# Side-chain substitutions in a nanobody against FlgN

The helical surface considered here, on the FlgN protein of Candidatus Kryptonia, posed a mixed chemical problem. Leucines and isoleucines lay among numerous glutamates and aspartates, so a binder could hardly cover the nonpolar groups without also approaching charged ones, which are costly to remove from water.

Target sequence: MESAKAKELLLEFKDKLKLFKSIAKEKQTAIIEFDHDRLEDIIGQEELLLEEISELEKKFISDFGRNNLKTLIEDNVELKMLRTDLEREIEEIKKLSAENKYLISHSLVFVRKLIELYGGENKINVKV

Starting nanobody: QVQLQESGGGLVQAGGSLRLSCAASEHSIRSLTLGWFRQAPGKEREFVAAIGAHRLRTYYADSVKGRFTISRDNAKRTQYLQMSSLKPEDTAVYYCAAGVGAGRYDPEELYDYWGQGTQVTVSS

The predicted pose of the binder on its target:
Amino acid sequence: MESAKAKELLLEFKDKLKLFKSIAKEKQTAIIEFDHDRLEDIIGQEELLLEEISELEKKFISDFGRNNLKTLIEDNVELKMLRTDLEREIEEIKKLSAENKYLISHSLVFVRKLIELYGGENKINVKV
Amino acid sequence: QVQLQESGGGLVQAGGSLRLSCAASEHSIRSLTLGWFRQAPGKEREFVAAIGAHRLRTYYADSVKGRFTISRDNAKRTQYLQMSSLKPEDTAVYYCAAGVGAGRYDPEELYDYWGQGTQVTVSS
């Protein structure tokens, strides 16, 4: 009964992490395509999903406590498999997030470099 | 797990109106883009309308623009498709869907959750 309730919550975590991974992939495409409207929508959706994940984490800690949950998982093969699945999803999300951060950073550096080159030309106008 | 159920389909004469509803069970849909697709006999399933999670932007297939209106009620975990000025060409099974869908709403692969479909028949 307690392990069945923990399983339901872990499956909900897994479902939300899979959705977040899908959002991160769509975000990557929007960054690459320079699709600002799509990126704005994706960021908003991402924020709403992060709120849901946070609420779920709070419920998990409230229902089980951190130490009891650890013991439950260690004693149950099915729950250990779910934890491993969650860890895999989180690692994939971290990789996508790092890739997206790099792509955004690289784009900003590239645009800044172009602005500096043409900014020198524009500063010629200001000096004139 | 989100389960979607359509209702409100039926038989209606050309020029008439119907309102489709799609209820989600057990989970919040506020972070999800919500959409409608339809499949006429012998045709591929096609995009009809979508409403985003953020800023509630709406998108419509050209064939229904101006005639159909999509809306959502997150508190009721429900989305709606108001169909007006119906034509025989609108005859199809209508599916509700939910998923990522931000900024690009028409690809089916962006929707993770699907309803079973509801029949809409528009007679001449």

All structures and outcomes were computed, not measured in an assay. Each variant made one substitution in the nanobody and was compared with the working design, the best obtained up to that point.

## Glutamate in place of Arg57

With glutamate in place of Arg57 in CDR2, the nanobody was predicted to bind far worse. The arginine had formed a salt bridge with target Asp41, whereas the variant could not be placed reliably. Reversing the charge probably turned attraction into repulsion.

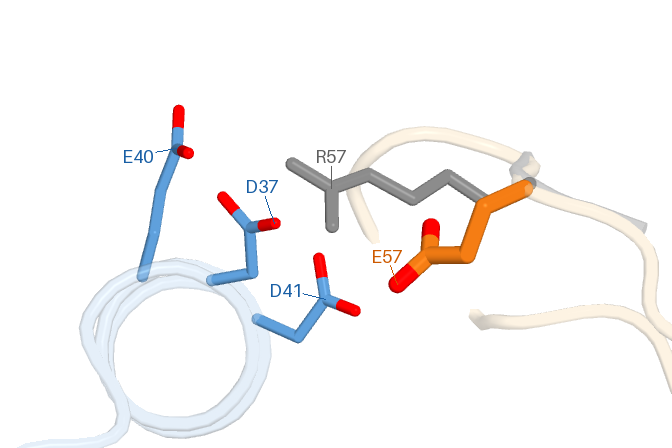
Glutamate (orange) in place of Arg57 (gray), overlaid on the earlier design's pose, with target Asp37, Glu40 and Asp41 (blue). These views use one predicted model apiece and draw its polar contacts as dashes; the description keeps to bonds found in a majority of the models.

## Glutamine in place of Ala102

Glutamine in place of Ala102 in CDR3 worsened predicted binding. Alanine had rested against target Asp41 and Ile42. The variant's position was uncertain, but a long polar side chain may have fitted poorly there.

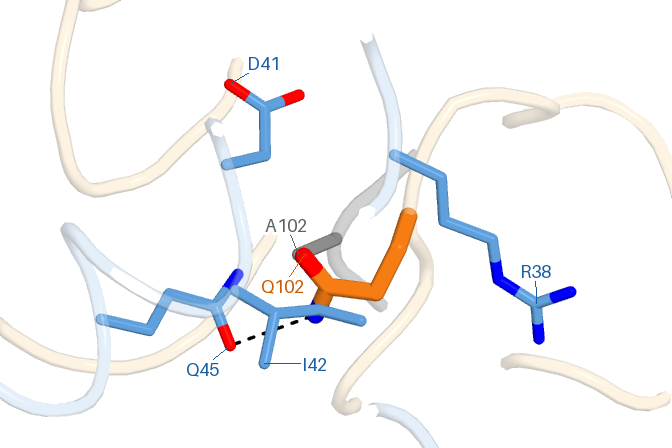
Glutamine in place of Ala102, with target Arg38, Asp41, Ile42 and Gln45.

## Alanine in place of Gly101

The variant with alanine in place of Gly101 in CDR3 was predicted to bind better and became the working design. Glycine had made no consistent contact, and alanine only grazed target Gln45. Elsewhere, binder Arg55 gained a hydrogen bond to the backbone of target Asp37, while binder Asp112 and Tyr113 settled against target Leu19 and Asp15, respectively. Binder Val100 left target Glu26. The benefit was plausibly indirect, since alanine restricts a loop's backbone more than glycine does.

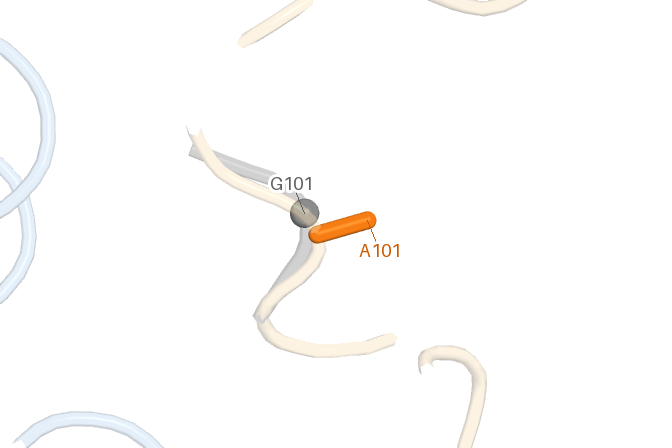
Alanine in place of Gly101, with no target residue near enough to show.

## Asparagine in place of Ser28

Asparagine in place of Ser28 in CDR1 left predicted binding about the same, and serine was retained. A hydrogen bond to target Glu52 gave way to packing against it and a backbone hydrogen bond with target Lys16. Binder Arg30 also gained a backbone hydrogen bond to Glu52, and these exchanges apparently balanced.

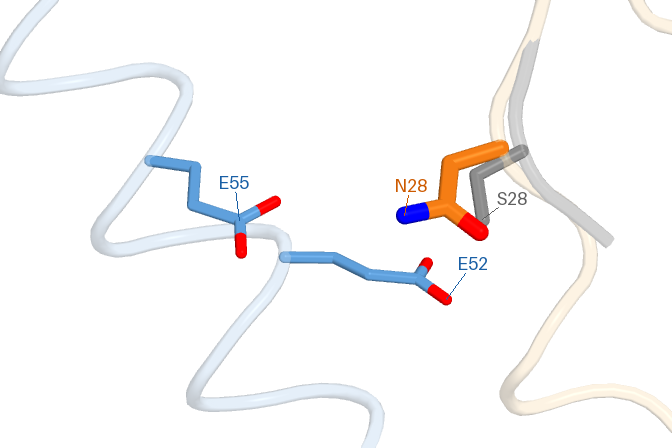
Asparagine in place of Ser28, with target Glu52 and Glu55.

## Glycine in place of Ser31

Predicted binding was worse with glycine in place of Ser31 in CDR1. Backbone hydrogen bonds to target Gln45 and Glu52 survived, but the side-chain bond to Glu52 and the packing against target Leu48 and Leu49 disappeared. Serine seemed to serve polar and nonpolar neighbours at once.

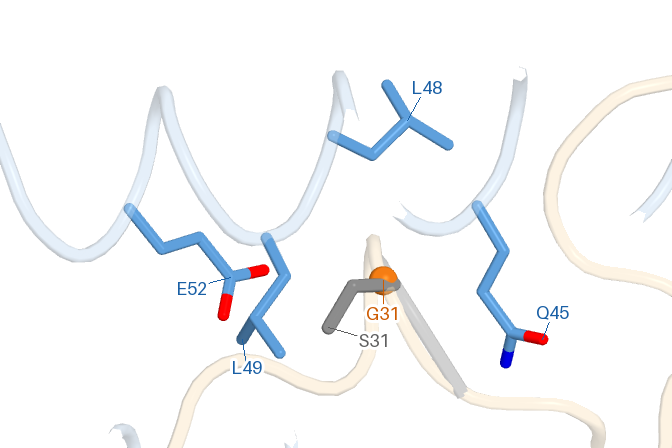
Glycine in place of Ser31, with target Gln45, Leu48, Leu49 and Glu52.

## Leucine in place of Tyr105

Leucine in place of Tyr105 in CDR3 gave a variant predicted to bind far worse, with no dependable bound arrangement. Tyrosine only brushed target Asp41 in the working design, too little to explain the loss. Its ring may instead have supported the loop's fold.

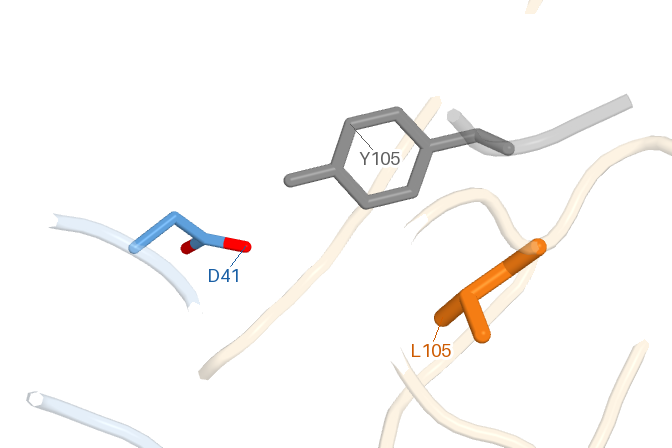
Leucine in place of Tyr105, with target Asp41.

## Valine in place of Ala102

Valine in place of Ala102 made little difference to predicted binding and was not adopted. It preserved alanine's backbone hydrogen bond to target Arg38 and contact with target Ile42, adding contact with target Asp41. Considered alongside glutamine, this suggested a preference for compact nonpolar groups.

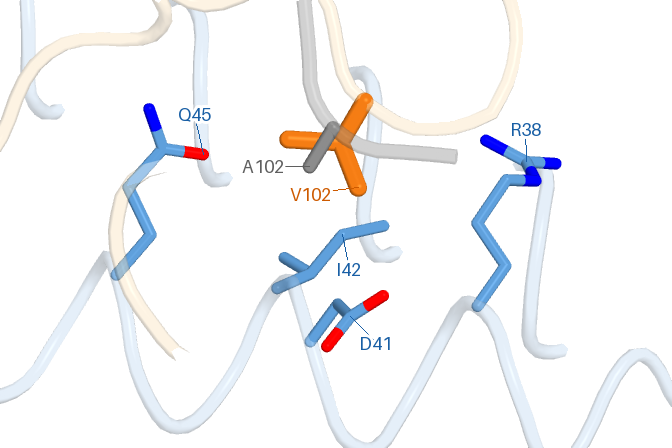
Valine in place of Ala102, with target Arg38, Asp41, Ile42 and Gln45.

## Lysine in place of Arg30

With lysine in place of Arg30 in CDR1, the nanobody was predicted to bind about equally well, so arginine stayed. Contact with target Leu48 and a salt bridge to target Glu55 were exchanged for a bridge to target Glu51, while binder Ala53 met target Gln45. Either cation appeared able to find an acidic partner.

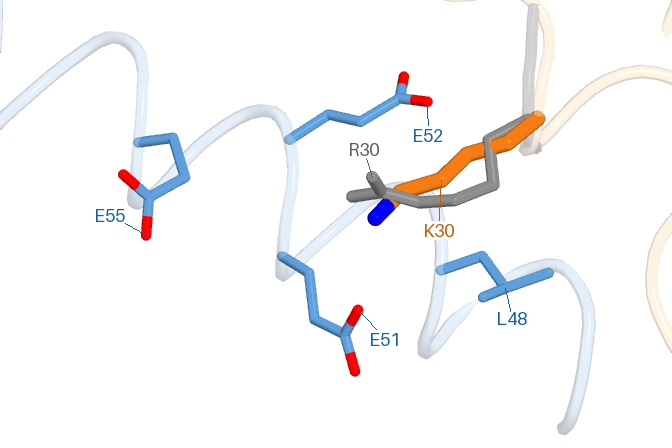
Lysine in place of Arg30, with target Leu48, Glu51, Glu52 and Glu55.

## Serine in place of Leu32

Serine in place of Leu32 in CDR1 was predicted to be roughly neutral and was not kept. Leucine had lain against target Leu19, whereas serine scarcely reached it or target Gln45. Binder Tyr113 lost a hydrogen bond to target Asp15, but new backbone hydrogen bonds from binder Ser28 and Arg30 to target Lys16 and Glu52, respectively, may have compensated.

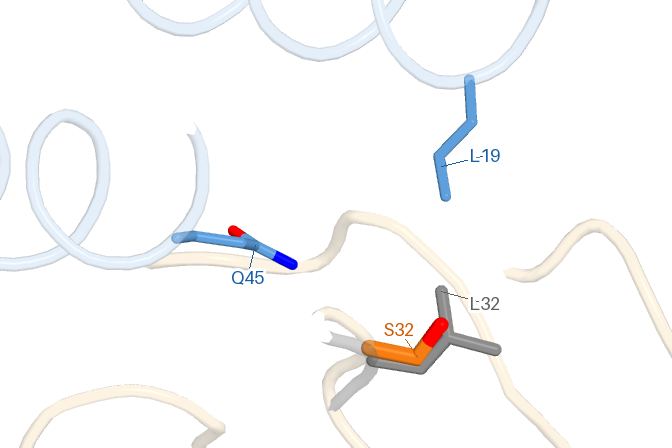
Serine in place of Leu32, with target Leu19 and Gln45.

## Valine in place of Gly99

Far worse binding was predicted for valine in place of Gly99 in CDR3. Glycine had touched target Gln45 only lightly, and the variant yielded no trustworthy complex. A branched side chain may have disturbed the loop's conformation.

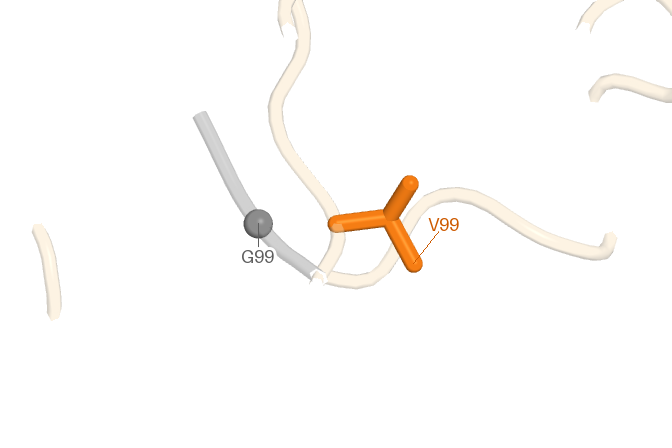
Valine in place of Gly99, with no target residue near enough to show.

## Tyrosine in place of His54

Tyrosine in place of His54 in CDR2 improved predicted binding and was carried forward. Both rings lay against target Gly44, so the contacts did not explain the gain. Glycine leaves a helix's backbone exposed, and the larger ring perhaps covered that patch more fully.

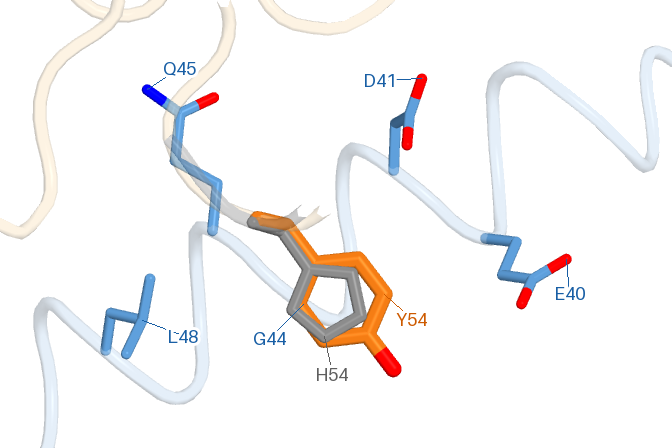
Tyrosine in place of His54, with target Glu40, Asp41, Gly44, Gln45 and Leu48.

## Histidine in place of Asp112

The nanobody was predicted to bind better with histidine in place of Asp112 in CDR3, and this substitution joined the working design. Histidine maintained contact with target Leu19 and added a hydrogen bond to target Ser22. Removing a negative charge beside a leucine, on an acidic surface, may also have helped.

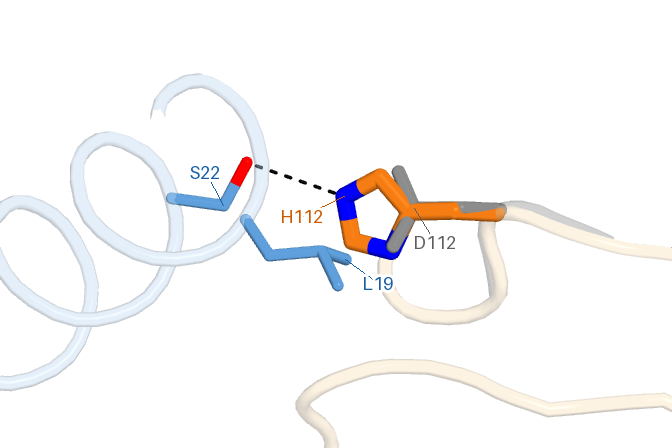
Histidine in place of Asp112, with target Leu19 and Ser22.

## Threonine in place of Gly99

Threonine in place of Gly99 made predicted binding far worse. Glycine's backbone hydrogen bond to target Gln45, present in the working design, dwindled to a marginal contact. Although binder Ala53 and Val100 gained contacts with Gln45, binder Arg57 lost its salt bridge to target Asp41, and binder Leu32 and Leu110 parted from target Leu19 and Glu26, respectively. Such scattered changes suggested a shift across the interface.

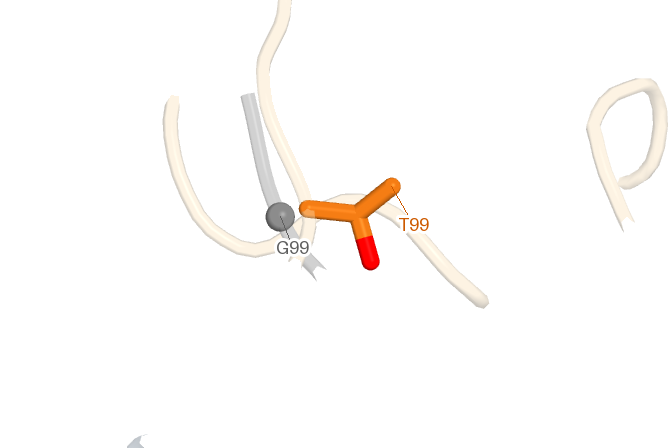
Threonine in place of Gly99, with no target residue near enough to show.

## Glutamate in place of Gly103

The variant carrying glutamate in place of Gly103 in CDR3 was predicted to bind worse. Glycine had skimmed target Arg38. Glutamate packed against that arginine but brought its carboxylate near target Asp37 and Asp41, where repulsion probably outweighed the added contact.

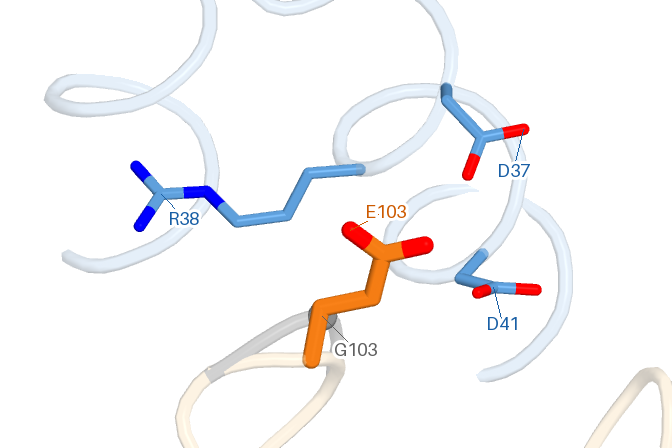
Glutamate in place of Gly103, with target Asp37, Arg38 and Asp41.

## Histidine in place of Gly99

With histidine in place of Gly99, predicted binding was far worse. This position lost its backbone hydrogen bond to target Gln45, which bonded instead to binder Val100 and Ala102. Binder Ala101 replaced binder Leu110 against target Glu26, and binder His112 left target Leu19. Since valine, threonine and histidine all fared badly, bulk or backbone geometry seemed a likelier cause than polarity.

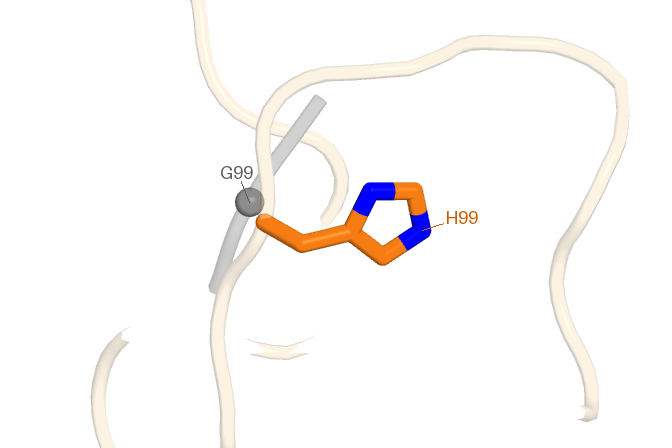
Histidine in place of Gly99, with no target residue near enough to show.

## Tryptophan in place of Tyr54

Tryptophan in place of Tyr54 left predicted binding essentially unchanged, and tyrosine remained. The indole still covered target Gly44 and extended to target Leu48, suggesting that a tyrosine-sized ring already supplied the available benefit.

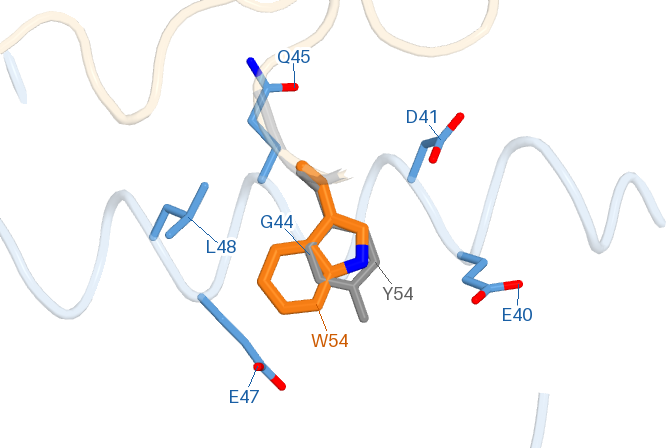
Tryptophan in place of Tyr54, with target Glu40, Asp41, Gly44, Gln45, Glu47 and Leu48.

## Methionine in place of Ser28

Comparable binding was predicted for methionine in place of Ser28, which was not adopted. Methionine gave up the hydrogen bond to target Glu52 but still lay against it, reached target Glu55 and formed a backbone hydrogen bond with target Lys16. These gains possibly offset losses elsewhere, between binder His112 and target Ser22 and between binder Tyr113 and target Asp15.

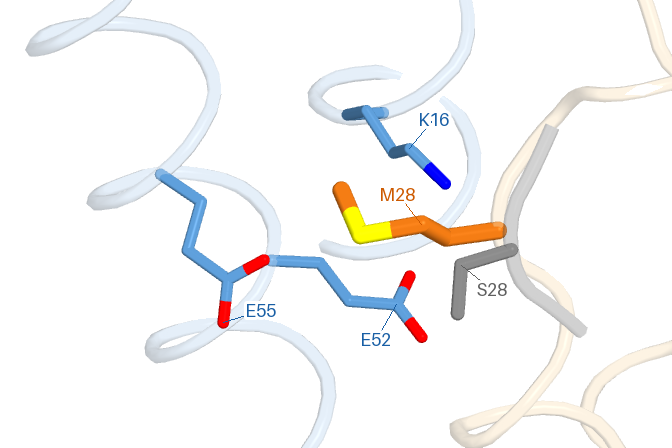
Methionine in place of Ser28, with target Lys16, Glu52 and Glu55.

## The resulting design and the preferences of the site

The best design combined alanine in place of Gly101, tyrosine in place of His54 and histidine in place of Asp112. It was predicted to bind far better than the starting nanobody, although its modelled interface was only moderately certain.

Final sequence: QVQLQESGGGLVQAGGSLRLSCAASEHSIRSLTLGWFRQAPGKEREFVAAIGAYRLRTYYADSVKGRFTISRDNAKRTQYLQMSSLKPEDTAVYYCAAGVAAGRYDPEELYHYWGQGTQVTVSS

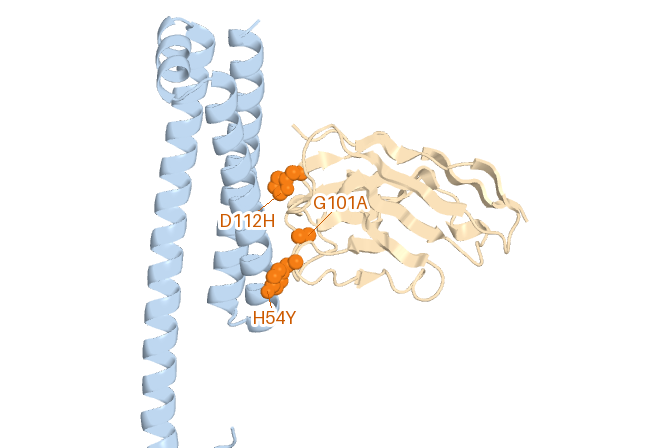
The final complex, with the target pale blue, the binder pale orange and the substituted side chains Tyr54, Ala101 and His112 as orange spheres.

The predictions favored positive charge opposite the target's carboxylates: binder Arg55 and Arg57 at the cluster of target Asp37, Glu40 and Asp41, and arginine or lysine at binder position 30. They favored small side chains close to the helix, with binder Ser31 against target Leu48, Leu49 and Glu52, and alanine or valine at position 102 against target Ile42. A large aromatic ring at position 54 suited target Gly44, and histidine at 112 suited target Leu19 and Ser22, where binder Val100 also packed.

Within CDR3, the predictions favored Gly99, Ala101 and Tyr105 despite their limited contacts, probably for the sake of loop shape, whereas binder positions 28 and 32 tolerated the alternatives tried. The changes to avoid in the nanobody were negative charge at 57 or 103, added bulk at 99, a long polar group at 102, and loss of the Ser31 side chain or the Tyr105 ring.